The target is an N-acetyltransferase domain-containing protein from the Terrabacteria group, and the sequence here may be just one domain of it. The site combines strands, which offer backbone hydrogen bonds, with largely hydrophobic helix faces and nearby loops.

Target sequence: MVGGVVVQIDLETKRNSLDLLFVDGNHKGKDLGLTIWQAIEQAYPDTEVWETHTPYFEVRNIHFYVNKCGFQIVEFFNPAHPMEHVPNFPDAELFFRFEKRMK

Starting binder, a 90-residue minibinder: QELEEEEEVKIIAVDNIRVVVFSPTQLKRAKEKLYEVTGLEAFKEFKKSLKRAAKENEKGGSYLFPSRSLEEMLKILDKLEKKLEEREKQ

This is the structural model for those sequences.
Amino acid sequence: MVGGVVVQIDLETKRNSLDLLFVDGNHKGKDLGLTIWQAIEQAYPDTEVWETHTPYFEVRNIHFYVNKCGFQIVEFFNPAHPMEHVPNFPDAELFFRFEKRMK
Amino acid sequence: QELEEEEEVKIIAVDNIRVVVFSPTQLKRAKEKLYEVTGLEAFKEFKKSLKRAAKENEKGGSYLFPSRSLEEMLKILDKLEKKLEEREKQ
Repeated sequence: MVGGVVVQIDLETKRNSLDLLFVDGNHKGKDLGLTIWQAIEQAYPDTEVWETHTPYFEVRNIHFYVNKCGFQIVEFFNPAHPMEHVPNFPDAELFFRFEKRMK
Repeated sequence: QELEEEEEVKIIAVDNIRVVVFSPTQLKRAKEKLYEVTGLEAFKEFKKSLKRAAKENEKGGSYLFPSRSLEEMLKILDKLEKKLEEREKQ
């Protein structure tokens, strides 16, 4: 196994979510995460928008999403601008919301 | 003929959630296809691989990209595993 993802697919809105992407620790290679993500984009070609999140301090994840995958930061959640209720997300946590518009 | 491994990527689907497992030959490129497979064994392999990725990520690599905490993700995956177990018993 080289890695895996967890995504949420909304066939009605075509706004899909990347919830988890990982590369297996037994595999070393340049850009394996990007290869996996590109395979997911190809598997769901009707997607209009991909969305994901990460905490503000996760500089490796921010670099990956923005500079490798082509996501854009569209929102920053903080105590003055809290996220609406999202299951399993703390309301006070400082994190970015990313979008990649495919269409 | 049918002894050849033709499937290199597996998709486990529950409701709107998709868990996609990539095989060792995924690196061979764009010819690889994603196939839906209902399988508890593939899901267990996914969880093992995720735990290895988490270990390597703690050592200072780019192996793990969760949108929520890893602990919360594991709880979600445990619930999905139970649903898969129920489906295979039917």

The binder's first strand pairs with the target's Val2 to Ile9, and its third with the target's Asp19 to Val23. Its second helix lies over the target's Val6, Leu20 and Phe22. All structures and binding outcomes here are computed, with nothing measured in the lab.

Each mutant is built on the running best, initially the starting binder, and compared with it.

## Mutant 1: S49A, L50F, F65H

Does this mutant bind less well than the running best?

Prediction: No, about as well, so the running best stays.

In the binder's second helix, Ala49 gives up serine's hydrogen bond to the target's Asp24, while Phe50 touches the same target residues as leucine did, Leu20 and Phe22. On the third strand, His65 keeps phenylalanine's contacts with the target's Leu21, Phe64 and Tyr65 and hydrogen-bonds to its Asn61. Gains and losses may cancel.

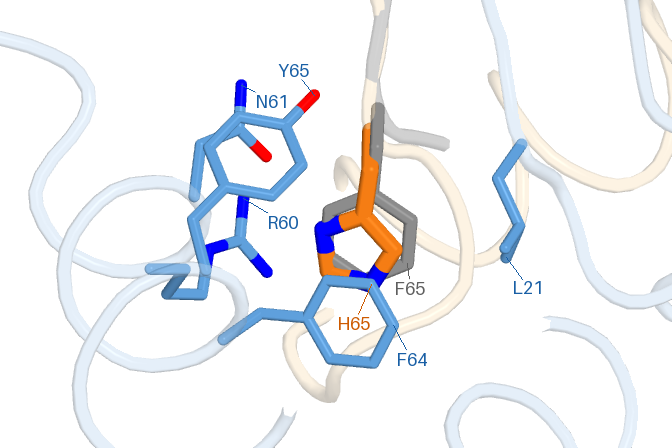
F65H beside the target's Leu21, Asn61, Phe64 and Tyr65, with the old side chain gray, the new one orange and target residues blue. Only one of the repeated predictions is pictured each time, with dashes for its possible hydrogen bonds; the discussion ignores those that don't recur across predictions.

## Mutant 2: L50F

What is the expected effect of L50F alone?

Prediction: It is expected to diminish binding.

The ring again meets the target's Leu20 and Phe22, but the binder's Tyr63 loses the target's Gly25, and its Met73 loses the target's Val6. Extra bulk may shift the fit, in a way that the accompanying replacements offset in mutant 1.

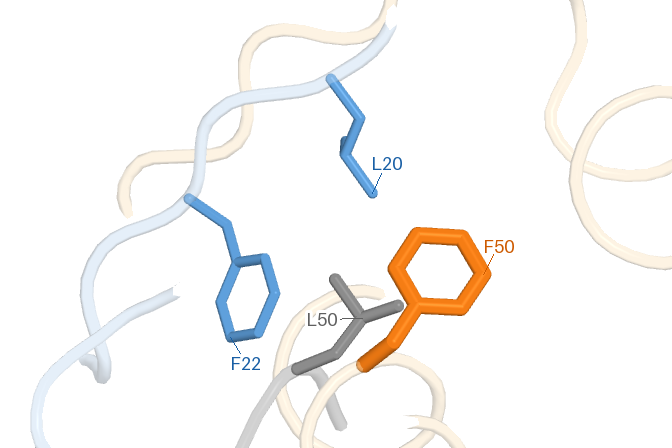
L50F with the target's Leu20 and Phe22.

## Mutant 3: S67W

Should we expect S67W to boost binding?

Prediction: No, expect a decline.

Ser67, in the loop after the binder's third strand, hydrogen-bonds through its side chain to the backbone of the target's Asp19. Tryptophan trades that for a bond to the target's His53, and the binder's Phe65 loses its backbone bond to the target's Tyr65. So large a ring probably disturbs the end of the strand.

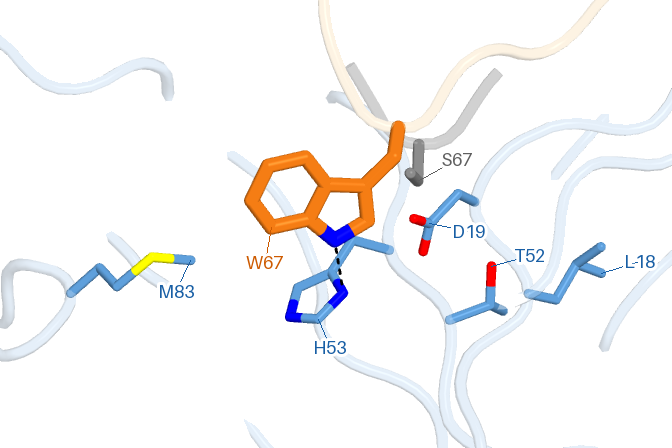
S67W near the target's Asp19 and His53.

## Mutant 4: F46L, S62A, F65H

Is this trio a good idea or a bad one for binding?

Prediction: A bad one; binding drops.

Phe46, in the binder's second helix, spans the target's Gly4, Val5, Val6 and Phe22, whereas leucine reaches only Phe22. The binder's loop position 62 stays marginal, and its His65 again bonds to the target's Asn61. Lost hydrophobic cover is a plausible cause, though it isn't tested alone.

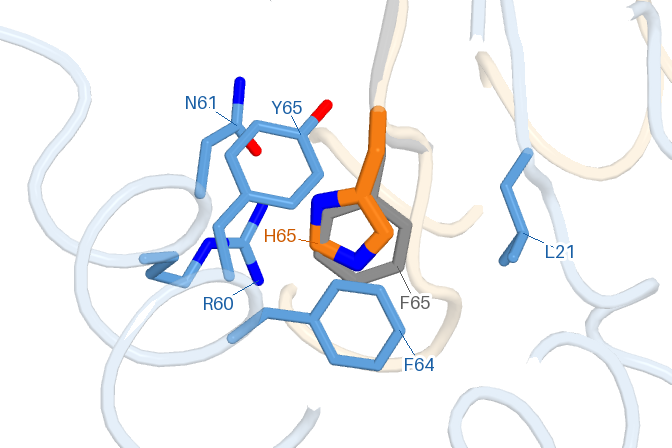
F65H among the target's Leu21, Asn61, Phe64 and Tyr65.

## Mutant 5: N57Q

If we introduce N57Q, should the binder improve?

Prediction: No, expect no meaningful change.

Asn57, in the binder's second helix, only grazes the target's Arg60, and the longer glutamine does the same. The running best stays.

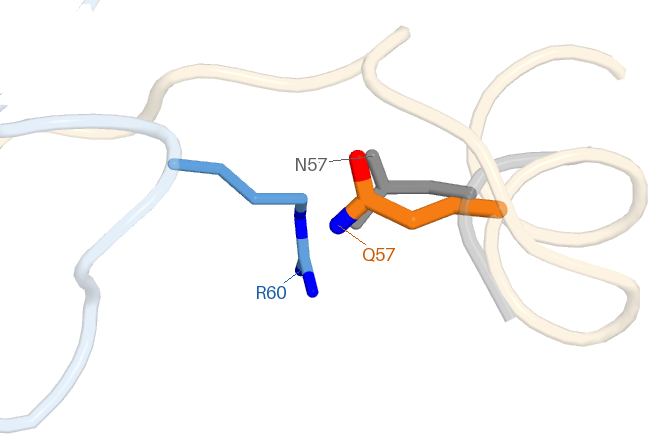
N57Q near the target's Arg60.

## Mutant 6: E45I, L64H, R68M

Does this mutant bind less well than the running best?

Prediction: Yes, far less well.

The complex can't be modelled reliably, so only the old contacts offer clues. The binder's Glu45 just brushes the target's Met1, and its Leu64 lies lightly against the target's Leu20, Leu21 and Phe22, a greasy setting that may not suit histidine. The binder's Arg68 forms a salt bridge with the target's Asp19, which methionine cannot do. Any of these changes could contribute.

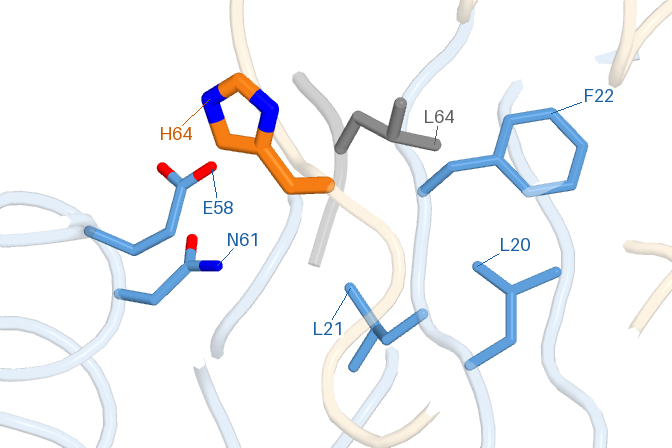
L64H near the target's Leu20, Leu21, Phe22 and Asn61.

## Mutant 7: L34F, Y63W, F65W

What should these replacements do to binding?

Prediction: They are expected to have no real effect, and none is kept.

Phe34, on the binder's second strand, adds the target's Ala39 to leucine's contact with Ala43. On the third strand, Trp63 loses the target's Gly25, while Trp65 spreads onto the target's Phe22, Val23 and Gly33. There seems to be room for larger rings, without a net benefit.

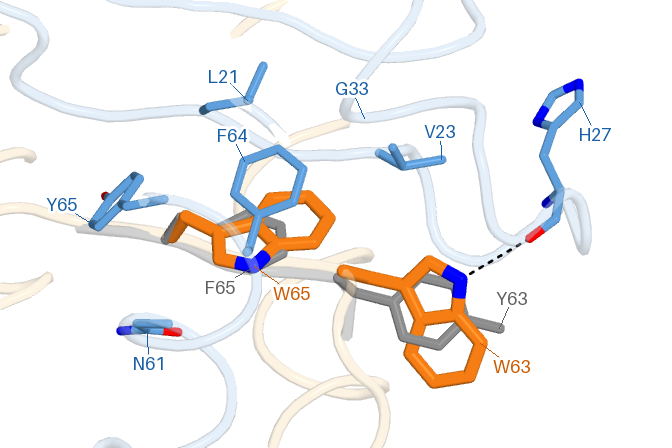
F65W and Y63W with the target's Leu21, Val23, Gly33, Phe64 and Tyr65.

## Mutant 8: F22W, A53I, I76T

Should we expect this combination to boost binding?

Prediction: No, expect a steep decline.

No dependable binding arrangement emerges. The binder's Phe22 normally nestles against the target's Gly3, Ile36, Ala39 and Ile40, and its Ala53 sits against the target's Phe22. Enlarging either could cause crowding. The binder's Ile76 has no lasting target contact, though threonine there might loosen the binder's own fold.

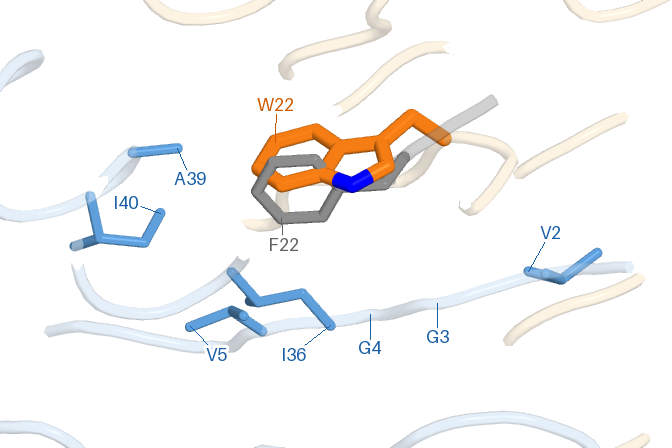
F22W beside the target's Gly3, Ile36, Ala39 and Ile40.

## Mutant 9: N16T, S23Y, L64Q

Good idea or bad idea for binding?

Prediction: Bad idea; affinity falls.

Thr16, in the loop before the binder's first strand, loses asparagine's hydrogen bond to the target's Gln8. The binder's Tyr23 leans on the target's Met1, which serine only grazed, but its Gln64 withdraws from the target's Leu20, Leu21 and Phe22. As in mutant 6, a polar residue at 64 is one suspect among several.

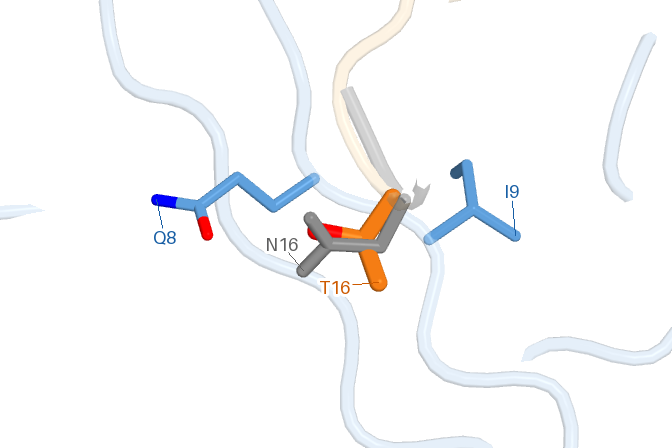
N16T with the target's Gln8 and Ile9.

## Mutant 10: S49V, N57Q, E72D

Would the binder improve with these replacements?

Prediction: No, expect it to weaken.

The binder's Val49 still touches the target's Met1 and Phe22 but cannot hydrogen-bond to its Asp24. The binder's Gln57 drifts from the target's Arg60, and its shorter Asp72 loses faint contact with the target's Asn88 and Phe89. Since N57Q alone is neutral, the other replacements are likelier causes.

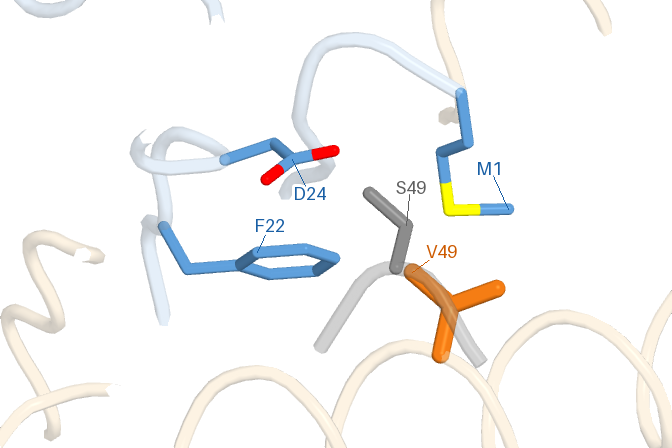
S49V beside the target's Met1, Phe22 and Asp24.

## Mutant 11: R18Q, L34Y, L64M

Does this mutant bind less well than the running best?

Prediction: Yes, less well.

Gln18, on the binder's first strand, keeps its backbone bond to the target's Val7, but its side chain moves from Val7 to the target's Ile9 and Tyr44, hydrogen-bonding to the latter. The binder's Tyr34 loses the target's Ala43, while its Met64 stays as marginal as leucine. The lost hydrophobic contacts may outweigh the new bond.

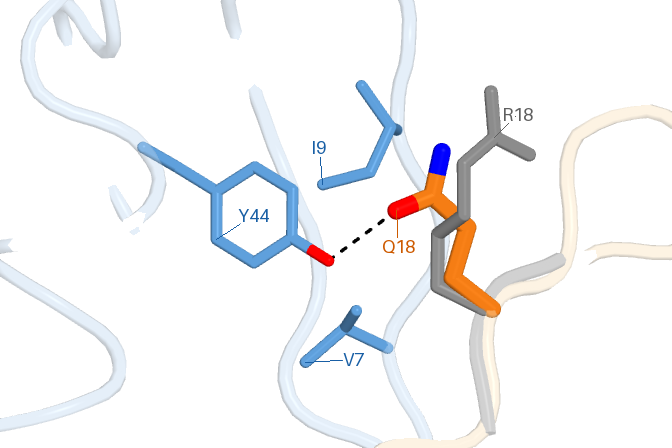
R18Q with the target's Val7, Ile9 and Tyr44.

## Mutant 12: R18E, G61E, F65H

What effect on binding should we expect here?

Prediction: Binding is expected to diminish.

The binder's Glu18 shifts toward the target's Tyr44, as glutamine did. Its loop residue 61 swaps a backbone bond with the target's Arg60 for one with Lys28, and its His65 bonds to the target's Asn61 but loses side-chain contact with Leu21. Replacing a flexible glycine may strain the loop, though the contacts don't single out a cause.

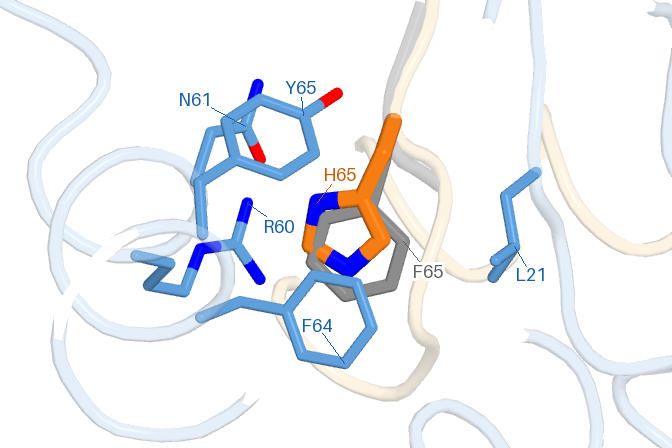
F65H near the target's Leu21, Asn61, Phe64 and Tyr65.

## Mutant 13: Y63F

Is Y63F likely to boost binding?

Prediction: No, a decline is likely.

Without the hydroxyl, the binder's residue 63 still pairs with the target's Val23 but loses Gly25. Trp63 also loses that contact in the neutral mutant 7, so the contacts don't settle why. This edge may prefer a ring with a polar group.

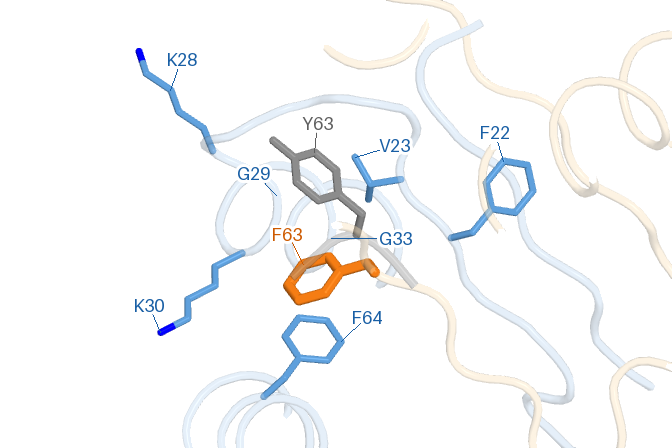
Y63F beside the target's Val23, Lys28 and Gly29.

## Mutant 14: V19F, L34F, F46V

Are these a good or a bad idea for binding?

Prediction: A bad idea; binding drops.

Phe19, on the binder's first strand, goes well beyond valine's light touch to meet the target's Val6 and Phe22, and the binder's Phe34 again adds the target's Ala39. The binder's Val46, however, abandons the target's Gly4, Val5, Val6 and Phe22 for Met1. With mutant 4, this suggests that position 46 needs its ring.

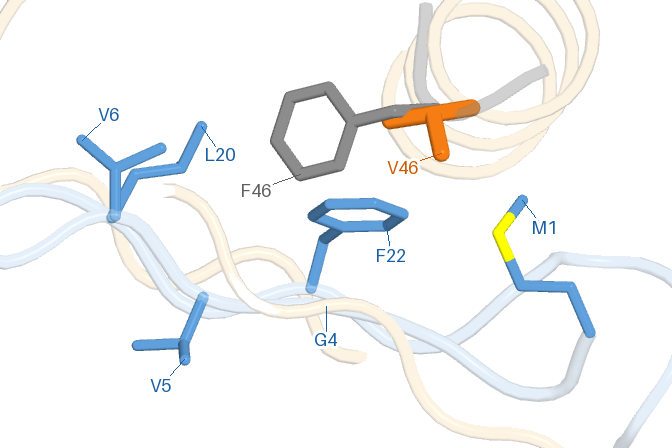
F46V with the target's Met1, Gly4, Val5, Val6 and Phe22.

## Mutant 15: V20F, R52F, S67A

If we introduce these, should the binder improve?

Prediction: Yes, improvement is expected, and this becomes the running best.

Phe20, on the binder's first strand, keeps valine's backbone bond to the target's Val5 and its contact with Ile40, and now reaches Tyr44. The binder's Phe52 forfeits arginine's salt bridge to the target's Asp24 and finds no stable partner. The binder's Ala67 keeps its backbone pairing with the target's Asp19 but loses serine's side-chain bond and the contact with the target's His53. Fuller hydrophobic packing may outweigh the polar losses, but no replacement can be credited individually.

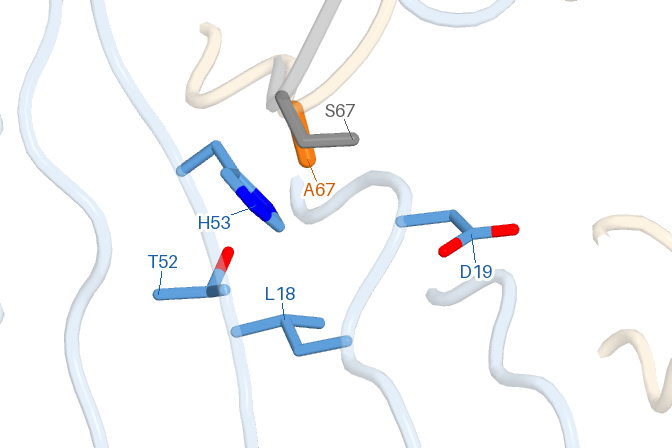
S67A beside the target's Asp19 and His53.

## Mutant 16: E72Q

Does the E72Q mutant bind less well than the running best?

Prediction: No, it binds better and becomes the running best.

Glu72, in the binder's third helix, only skims the target's Asn88 and Phe89. Glutamine hydrogen-bonds to the backbone of the target's Pro87 and rests against its Pro90. The binder's Ala67 and Arg68 also engage the target's Asn88, and its Glu8 meets the target's Val86. An amide can donate a hydrogen bond to a backbone carbonyl where a charged carboxylate cannot, which probably helps secure this loop.

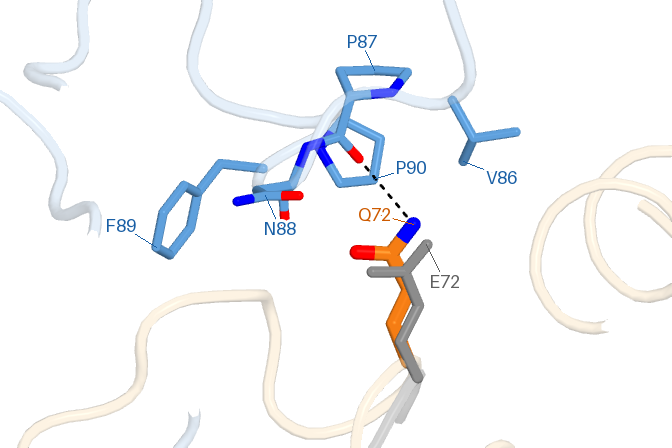
E72Q against the target's loop from Val86 to Pro90.

## Mutant 17: L50F

What is the expected effect of L50F on this running best?

Prediction: It is expected to diminish binding sharply.

The binder's Leu50 fits against the target's Leu20 and Phe22, but with phenylalanine there is no trustworthy complex to inspect. Crowding is a reasonable guess, and the differing results in mutants 1 and 2 suggest that its cost depends on the rest of the binder.

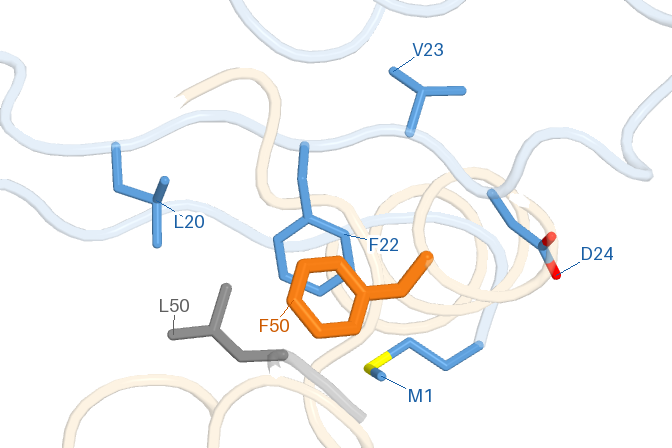
L50F laid onto the earlier design's pose, with the target's Leu20 and Phe22.

## What this target wants

The best design overall is mutant 16, carrying V20F, R52F, S67A and E72Q. It has a confidently modelled interface and is predicted to bind far better than the starting binder.

Final sequence: QELEEEEEVKIIAVDNIRVFVFSPTQLKRAKEKLYEVTGLEAFKEFKKSLKFAAKENEKGGSYLFPARSLEQMLKILDKLEKKLEEREKQ

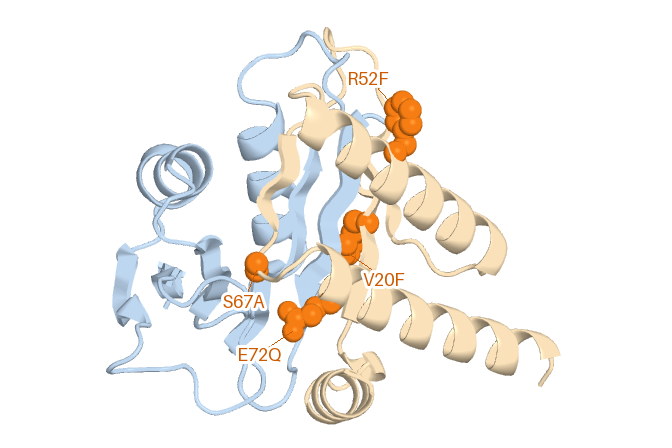
The final complex, with the target pale blue, the binder pale orange and side chains that differ from the start as orange spheres.

The predictions favor a binder that pairs backbones with both target strands, through its positions 16 to 22 and 63 to 67, and surrounds them with well-fitted hydrophobic side chains. The best model has the binder's Phe20 and Phe22 against the target helix bearing Ile36 and Ile40, its Phe46 and Leu50 over the target's Phe22, and its Phe65 against the target's Leu21, Phe64 and Tyr65. At the edges, the predictions favor binder Tyr63, a small residue at 67 and, most clearly, Gln72 to engage the target's loop, with Arg68 retained opposite the target's Asp19.

Single replacements argue against phenylalanine at binder positions 50 and 63 and tryptophan at 67. Less certainly, because the evidence comes from combined replacements, the predictions discourage shrinking binder position 46, enlarging 22 or 53, replacing Arg18 or Arg68, and making 64 polar.